Substitutions in a minibinder against the cellobiose-specific phosphotransferase enzyme IIB component

The target was the bacterial cellobiose-specific phosphotransferase enzyme IIB component.

Target sequence: MKKILLVCAAGMSTSMLVKRMIDHANAISLEVNISALAIAEAKGKIKNNEVDVVLLGPQVRFQKPEIEAVAQGKMPVAVIEMKDYGTMNGQAVLEFAMKLLQE

Starting binder sequence: GEKEKEKEIKKLIKDIGDQIENIPYIIQVIINLIKDIKNVIKKGKATEKDKEEIKEKIFIIAEDIMVLTKLIKKLIKALQ

The two are predicted to dock like this:
């Protein structure tokens, strides 16, 4: 089961997006684990290689180099496009994560 | 040391600059929020879907402002 981690500033809007991603995953019978953490907790999971892909909310895009340094190439790290985040497009974000997992 | 403070200030300025790049997208979220509110007023009531979509946009805007505010406060403190 692939593990998708979203990294957030405060968690409220990201939790809503995770729910929409889970709803779509269930609708297409895709077995994935989707969770969100603030930057500090996310770093621990990333350092320990506990997740398969890391998606940064656009509000924390400035932290991408720091997160990549912690990841050390072990999993993809990418920023969610604001057009998908701003519309809570769970399908588009899940598809983005799945593409990164296949690369 | 003073060099470490200068590095911190330079990083904060860069981080604020990166965060400012969200502003055009946040403006679009605000526009869409206003549109949602106008539609609710026209209908005379808010559905649960209306409430959820409005709340989502409010949180996106509020969280972006929160991050920018935190970065600005850190910069002000570092300049003291």
């Amino acid at each position: 089961m692939k593990k998708i981690l979203l990294v957030c500033a405060a968690g409220m809007s990201t939790s809503m997006l995770v729910k929409r991603m889970i709803d779509h995953a269930n609708a297409i019978s895709l077995e994935v684990n989707i969770s969100a953490l603030a930057i500090a907790e996310a770093k621990g999971k990333i350092k320990n290689n506990e997740v398969d892909v890391v998606l940064l909310g656009p509000q924390v895009r400035f932290q991408k180099p720091e997160i990549e340094a912690v990841a050390q190439g072990k999993m993809p790290v990418a920023v969610i496009e604001m057009k998908d985040y701003g519309t809570m497009n769970g399908q588009a974000v899940l598809e983005f994560a799945m593409k990164l997992l296949q690369e | 040391g003073e060099k470490e403070k200068e590095k911190e200030i330079k990083k904060l300025i860069k981080d604020i600059g990166d965060q400012i790049e969200n502003i055009p997208y946040i403006i679009q979220v605000i526009i869409n929020l206003i549109k949602d509110i106008k539609n609710v007023i026209k209908k005379g009531k808010a559905t649960e879907k209306d409430k959820e979509e409005i709340k989502e946009k409010i949180f996106i805007i509020a969280e972006d402002i929160m991050v920018l505010t935190k970065l600005i406060k850190k910069l002000i403190k570092a300049l003291q």

All structures and binding outcomes described here were predicted by computation, and none was measured in an assay.

1. Changing tyrosine 25 to arginine weakened predicted binding relative to the baseline, the best design so far, which here was the starting binder. Tyr25, on the binder's first helix, had rested against target Met82, whereas the arginine design could not be placed reliably. An aromatic ring probably suited that methionine better than a flexible, charged chain, and tyrosine stayed.

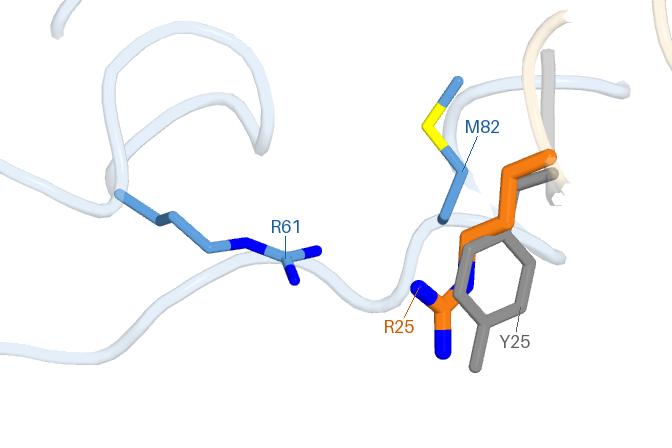
Tyrosine 25 (gray) to arginine (orange), overlaid on the earlier design's pose, with target Arg61 and Met82 in blue. Throughout, dashed lines are the polar contacts of just the one model drawn; the text follows the consensus of the predictions, so the two can differ.

2. Aspartate 15 to tyrosine amounted to a neutral change in predicted binding. Both side chains leaned on target Phe62 from the first helix, while binder Ile60 lost its contact with target Tyr85. Offering one aromatic ring to another brought no net benefit, so the baseline stood.

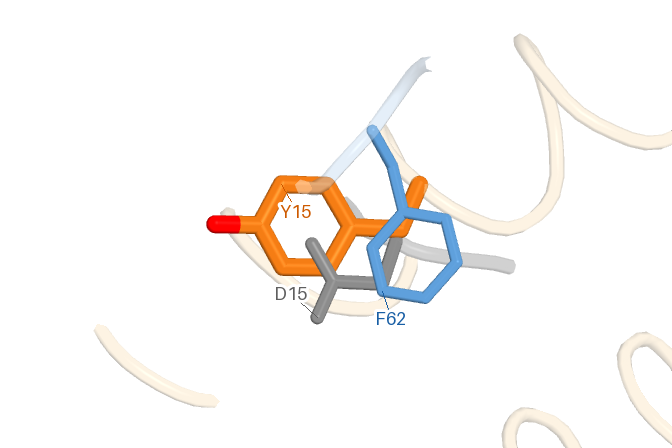
Aspartate 15 to tyrosine, beside target Phe62.

3. Carrying asparagine 22 to phenylalanine, the binder was expected to attach less firmly. Asn22, on the first helix, had touched target Pro58 and hydrogen-bonded to its backbone and to target Arg61. No dependable complex emerged with phenylalanine, whose bulky ring cannot form those bonds. The substitution was dropped.

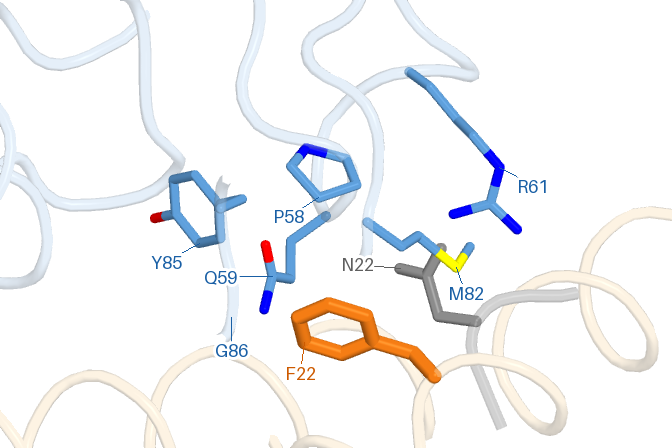
Asparagine 22 to phenylalanine, among target Pro58, Gln59, Arg61 and Met82.

4. With asparagine 22 changed to glutamate, modelled binding fell below the baseline. The binder's placement was again uncertain, although an acid might have paired with target Arg61. Both replacements were larger than asparagine and lacked its side-chain hydrogen bond donor, suggesting that a compact amide fitted better. Asn22 remained.

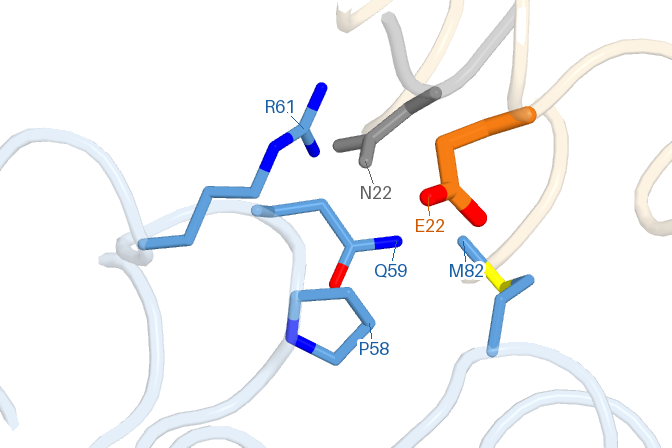
Asparagine 22 to glutamate, with target Pro58, Gln59, Arg61 and Met82.

5. Lysine 55 to isoleucine together with valine 67 to histidine was a predicted setback. On the binder's second helix, Lys55 had lain against target Met16 and Val67 against target Phe62. The design gave no trustworthy bound structure and was set aside. Polar histidine may have been a poor neighbor for the phenyl ring, but either substitution could have been responsible.

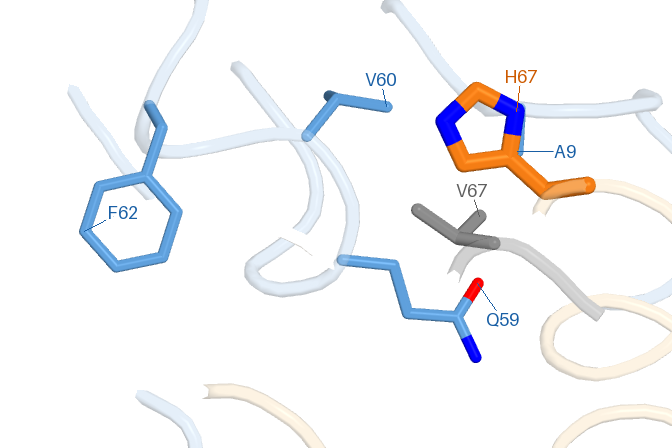
Valine 67 to histidine, near target Ala9, Gln59, Val60 and Phe62.

6. Bearing glutamate 53 to asparagine and isoleucine 60 to leucine, the binder was predicted to hold less tightly. On the second helix, Glu53 had only grazed target Arg20, while Ile60 had contacted target Tyr85, Gly86 and Met88 and hydrogen-bonded through its backbone to target Gln59. No clear binding arrangement remained. Leucine's different branching may have fitted poorly, though its effect was not isolated. Neither substitution was kept.

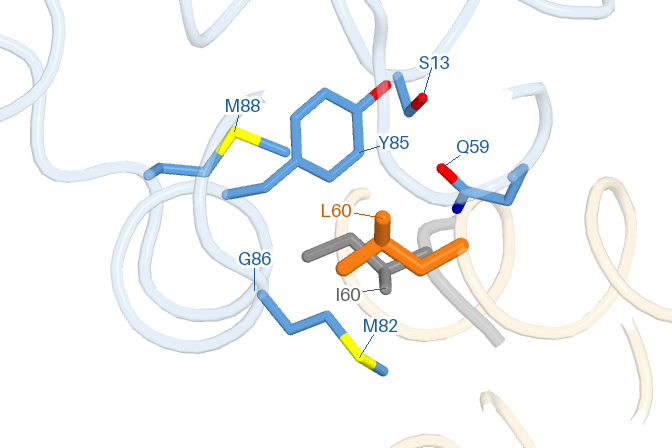
Isoleucine 60 to leucine, with target Gln59, Tyr85, Gly86 and Met88.

7. Changing glutamate 8 to arginine and glutamate 56 to aspartate improved predicted binding over the baseline. Position 8, on the first helix, made no lasting target contact in either form. On the second helix, Glu56 had touched target Met16 and Met88 and formed a salt bridge with Arg20. Asp56 instead sat against target Ser13, Ser15 and Met88 and hydrogen-bonded to the backbone of Ser15 and Met16. Backbone amides at the start of a helix often welcome a carboxylate, a plausible explanation that this pair alone could not establish. Binder Lys49 and Glu53 also reached target Met16, and binder Lys55 bonded to the target's Met12 backbone. In exchange, binder Asn22 lost its bond to target Pro58, and binder Ile60 and Glu63 lost packing against target Gly86 and Ser13, respectively. Both substitutions entered the baseline.

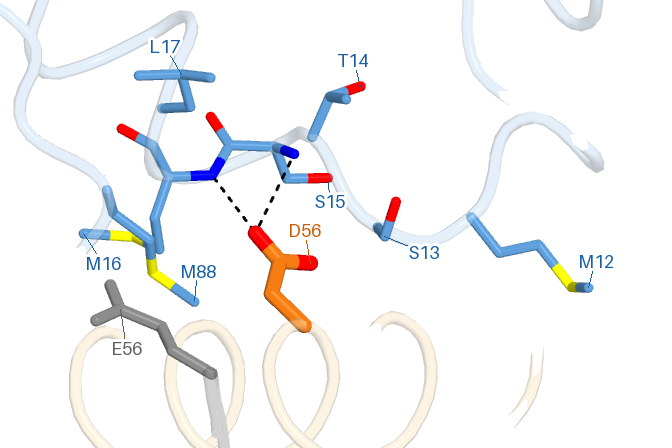
Glutamate 56 to aspartate, beside target Met12 through Leu17 and Met88.

8. Lysine 70 to methionine was a computed improvement. Lys70, on the second helix, had no consistent partner, but methionine settled against target Phe62, probably extending the nonpolar cover that binder Val67 and Leu71 gave this ring. Binder Asp18, Asn22 and Val67 gained contacts with target Arg61, Met82 and Gln59, respectively, while binder Glu63 lost its bond to the target's Met12 backbone. Met70 was carried forward.

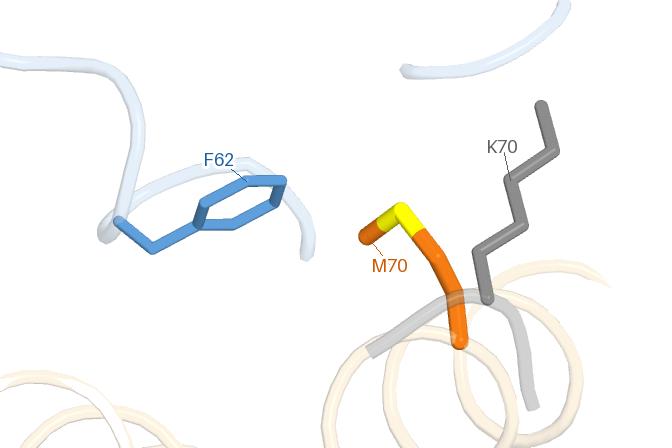
Lysine 70 to methionine, beside target Phe62.

9. With aspartate 15 to tyrosine placed on this newer baseline, the binder was expected to attach about as firmly as before. Tyrosine again met target Phe62, as aspartate had, and binder Asp56 picked up packing against target Met16. The added contact brought no evident advantage, and Asp15 stayed.

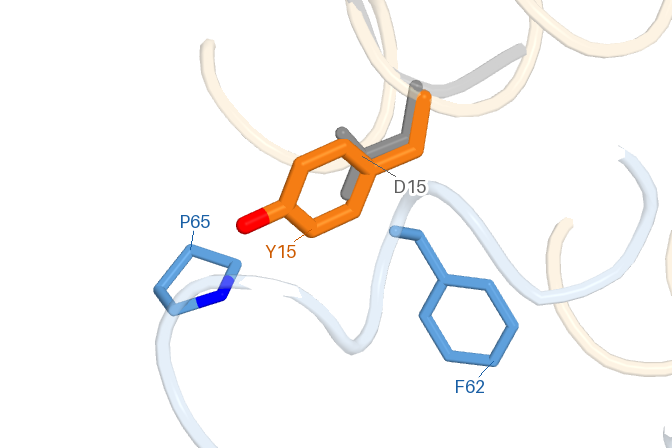
Aspartate 15 to tyrosine, with target Phe62 and Pro65.

10. Changing isoleucine 60 to tyrosine greatly weakened predicted binding relative to the baseline. Ile60 had nestled against target Tyr85, with its own backbone bonded to target Gln59. The tyrosine design found no convincing position on the target. Where the binder's backbone came this close, there was probably too little room for a large ring. Isoleucine was retained.

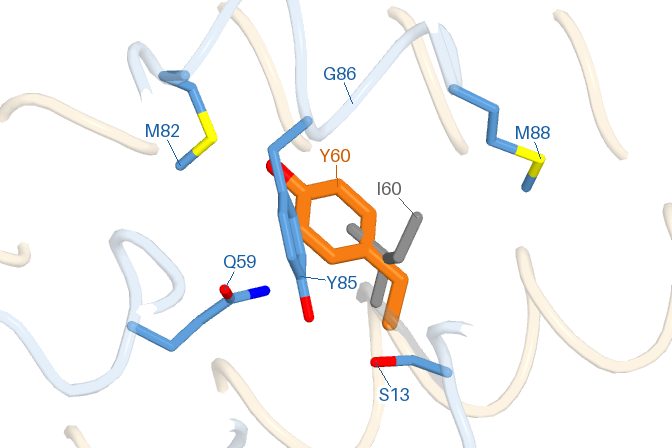
Isoleucine 60 to tyrosine, among target Gln59, Tyr85, Gly86 and Met88.

11. For aspartate 64 to threonine, the prediction was an improvement. Asp64, on the second helix, had simply lain against target Gln59, whereas threonine formed a hydrogen bond with it. Neighboring binder Glu63 also came into contact with that glutamine. A small, neutral hydroxyl group may have suited the target's amide better than a charge that is costly to remove from water. This design became the baseline.

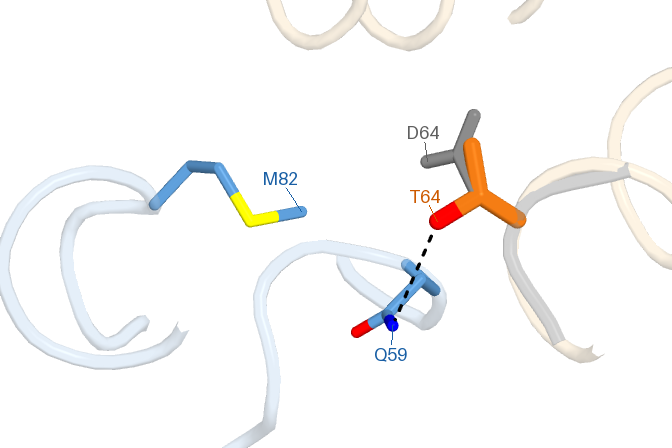
Aspartate 64 to threonine, with target Gln59 and Met82.

12. Carrying aspartate 15 to methionine, the binder was modelled as attaching less firmly. Methionine preserved the contact with target Phe62, but binder Glu63 no longer touched target Gln59. A more hydrophobic side chain beside the ring was evidently not enough to help, and the substitution was discarded.

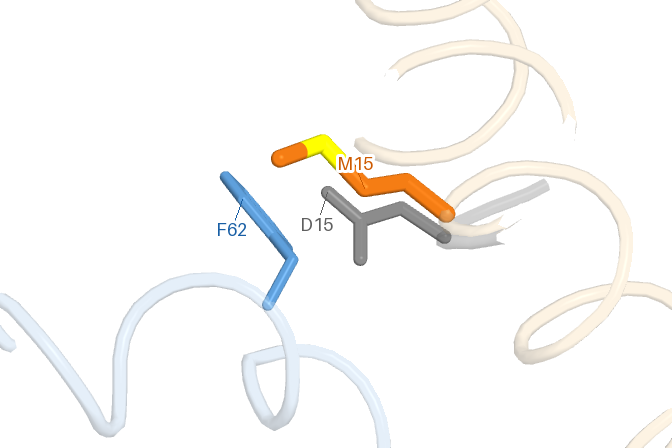
Aspartate 15 to methionine, beside target Phe62.

13. With aspartate 15 changed to valine, computed binding fell far below the baseline. As with methionine, contact with target Phe62 persisted and binder Glu63 parted from target Gln59, so the contacts did not explain the larger loss. Since tyrosine had been tolerated on earlier baselines, this position may have preferred some polarity, with valine's low helix propensity adding a further cost. Aspartate remained.

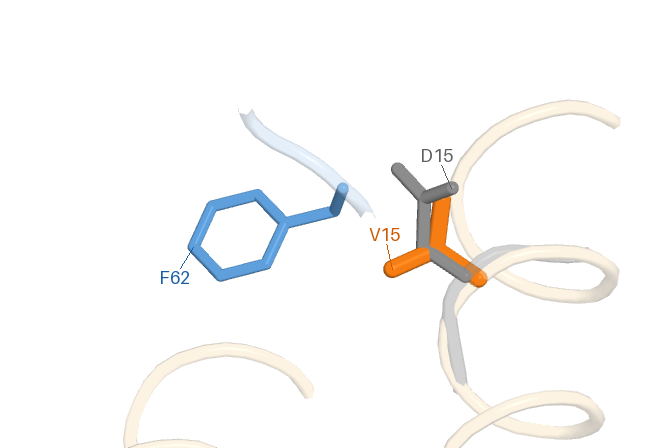
Aspartate 15 to valine, beside target Phe62.

14. Phenylalanine 59 to proline combined with leucine 71 to valine was a large predicted setback. Both second-helix positions kept their target partners, Met12 and Ser13 for position 59 and Phe62 for position 71. Binder Asp18, however, lost target Arg61, and binder Lys49 and Glu53 lost target Met16, while binder Asp56, Ile60 and Glu63 gained contacts. Proline may have distorted the helix and valine may have covered the ring less well, but their effects could not be separated. Neither was adopted.

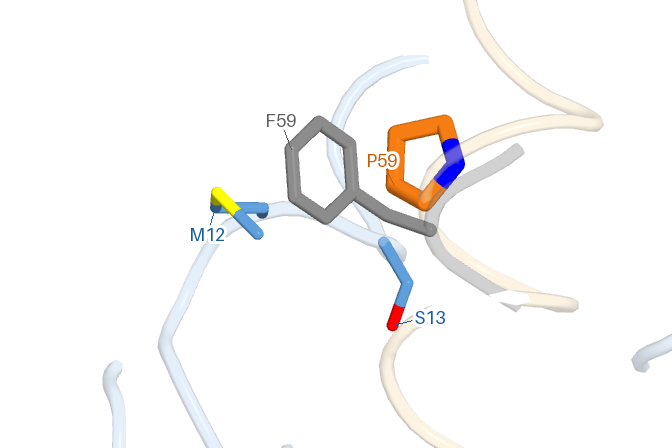
Phenylalanine 59 to proline, with target Met12 and Ser13.

15. Bearing the reversal of aspartate 56 to glutamate, the binder was predicted to hold far less tightly. Glutamate kept the bonds to the target's Ser15 and Met16 backbone and added others to the Thr14 and Leu17 backbone and the Ser15 side chain. Yet binder Lys55 lost its bonds to target Met12 and Ser15, and binder Lys49 left target Met16. The longer acid may have occupied the site at its neighbors' expense. This single substitution isolated the value of Asp56, which stayed, and showed that more hydrogen bonds at one residue need not make a better design.

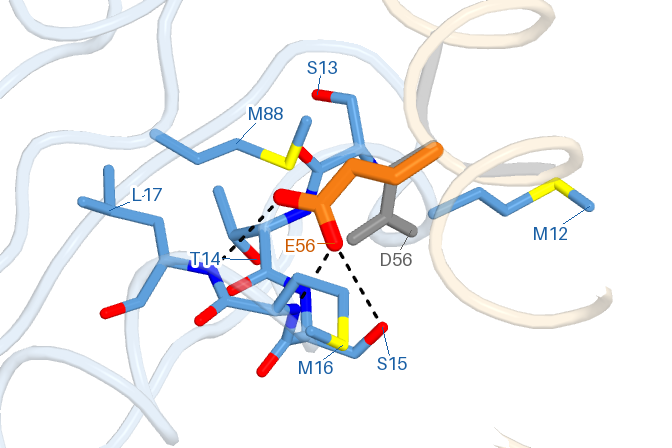
Aspartate 56 to glutamate, beside target Met12 through Leu17 and Met88.

16. Changing glutamine 19 to asparagine weakened modelled binding relative to the baseline. From the first helix, Gln19 had pressed against target Gln59 and hydrogen-bonded to its backbone. Asparagine only brushed target Pro58, Gln59 and Phe62, apparently because its amide fell one methylene short. Binder Glu63 also exchanged its contact with target Gln59 for a bond to the Met12 backbone, and binder Glu52 met target Ser15. Glutamine was kept.

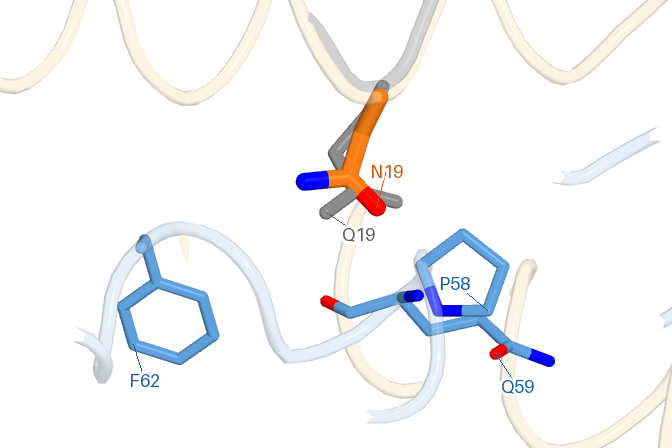
Glutamine 19 to asparagine, near target Pro58, Gln59 and Phe62.

17. Valine 29 to tyrosine amounted to a severe setback in predicted binding. Val29, on the first helix, had sat against target Gly86, and the tyrosine design could not be positioned with any certainty. Glycine lets a partner approach the backbone closely, so the ring probably lacked space. The baseline was unchanged.

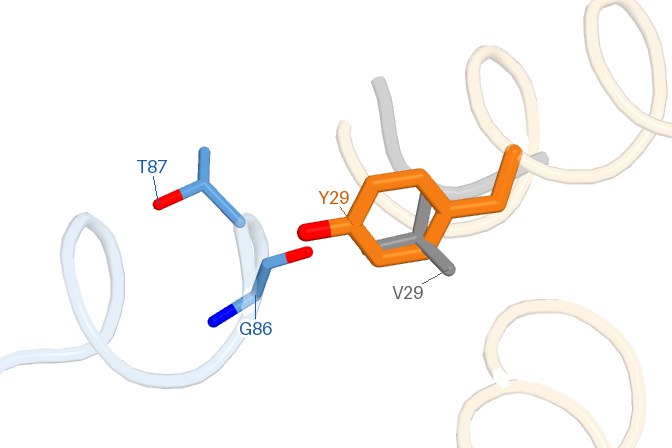
Valine 29 to tyrosine, with target Gly86 and Thr87.

18. Carrying isoleucine 60 to glutamine and glutamate 63 to threonine, the binder was expected to attach much less firmly. Ile60 had engaged target Tyr85 and Gln59. Glu63, a turn further along the second helix, had contacted target Ala9, Ala10 and Gln59 and hydrogen-bonded to the Ala10 backbone and to Ser13. No reliable complex was obtained. Making a nonpolar contact polar and removing a long acid could each have hurt, and both substitutions were dropped.

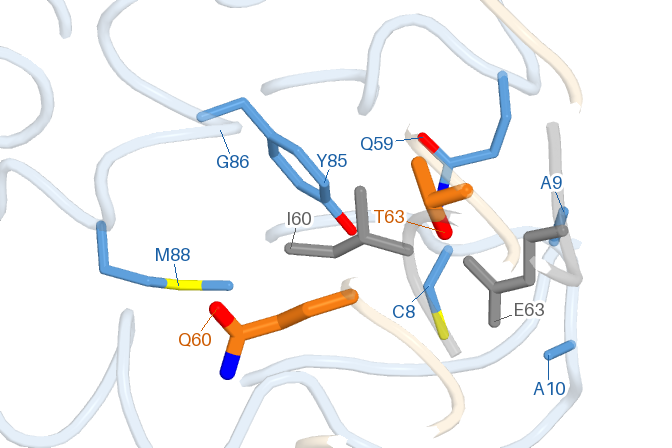
Isoleucine 60 to glutamine and glutamate 63 to threonine, among target Ala9, Ala10, Gln59 and Tyr85.

The best design overall was design 11, whose predicted binding was far better than that of the starting binder and whose interface was modelled with confidence. It combined glutamate 8 to arginine, glutamate 56 to aspartate, aspartate 64 to threonine and lysine 70 to methionine.

Final binder sequence: GEKEKEKRIKKLIKDIGDQIENIPYIIQVIINLIKDIKNVIKKGKATEKDKEEIKDKIFIIAETIMVLTMLIKKLIKALQ

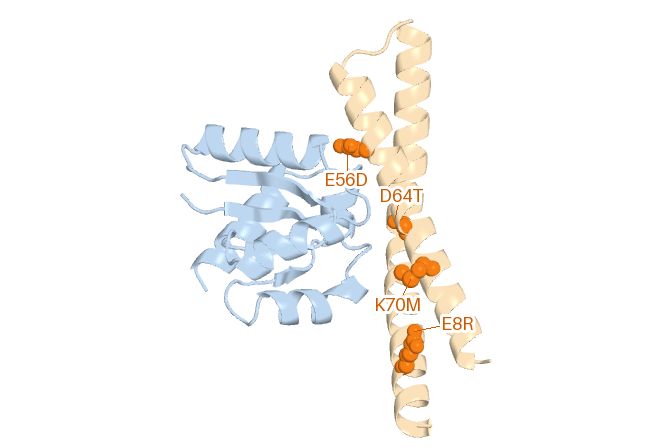
The final complex, with the target in pale blue, the binder in pale orange and the side chains that differ from the start as orange spheres.

Along the target's stretch from Ala9 to Met16, the predictions favored precisely placed polar groups. The clearest preference was for a short acid, aspartate, at binder position 56, facing the backbone of target Ser15 and Met16. Binder Lys55 and Glu63 supplied further hydrogen bonds and Phe59 supplied packing, although none of these was varied alone. Around target Gln59, the favored binder residues were glutamine at 19, long enough to reach the backbone, and a hydrogen-bonding threonine at 64.

On the nonpolar surfaces, the predictions favored methionine at binder position 70, joining Val67 and Leu71 around target Phe62. They also favored binder Tyr25 and a compact Asn22 beside target Met82, binder Ile60 against target Tyr85, and a small binder Val29 over target Gly86. They argued against large rings at binder positions 22, 29 and 60, glutamate at 22 or 56, arginine at 25, a shortened amide at 19, methionine or valine at 15 and, less certainly, proline within the second helix. Side-chain length and fit were better guides to predicted binding than added bulk or extra contacts.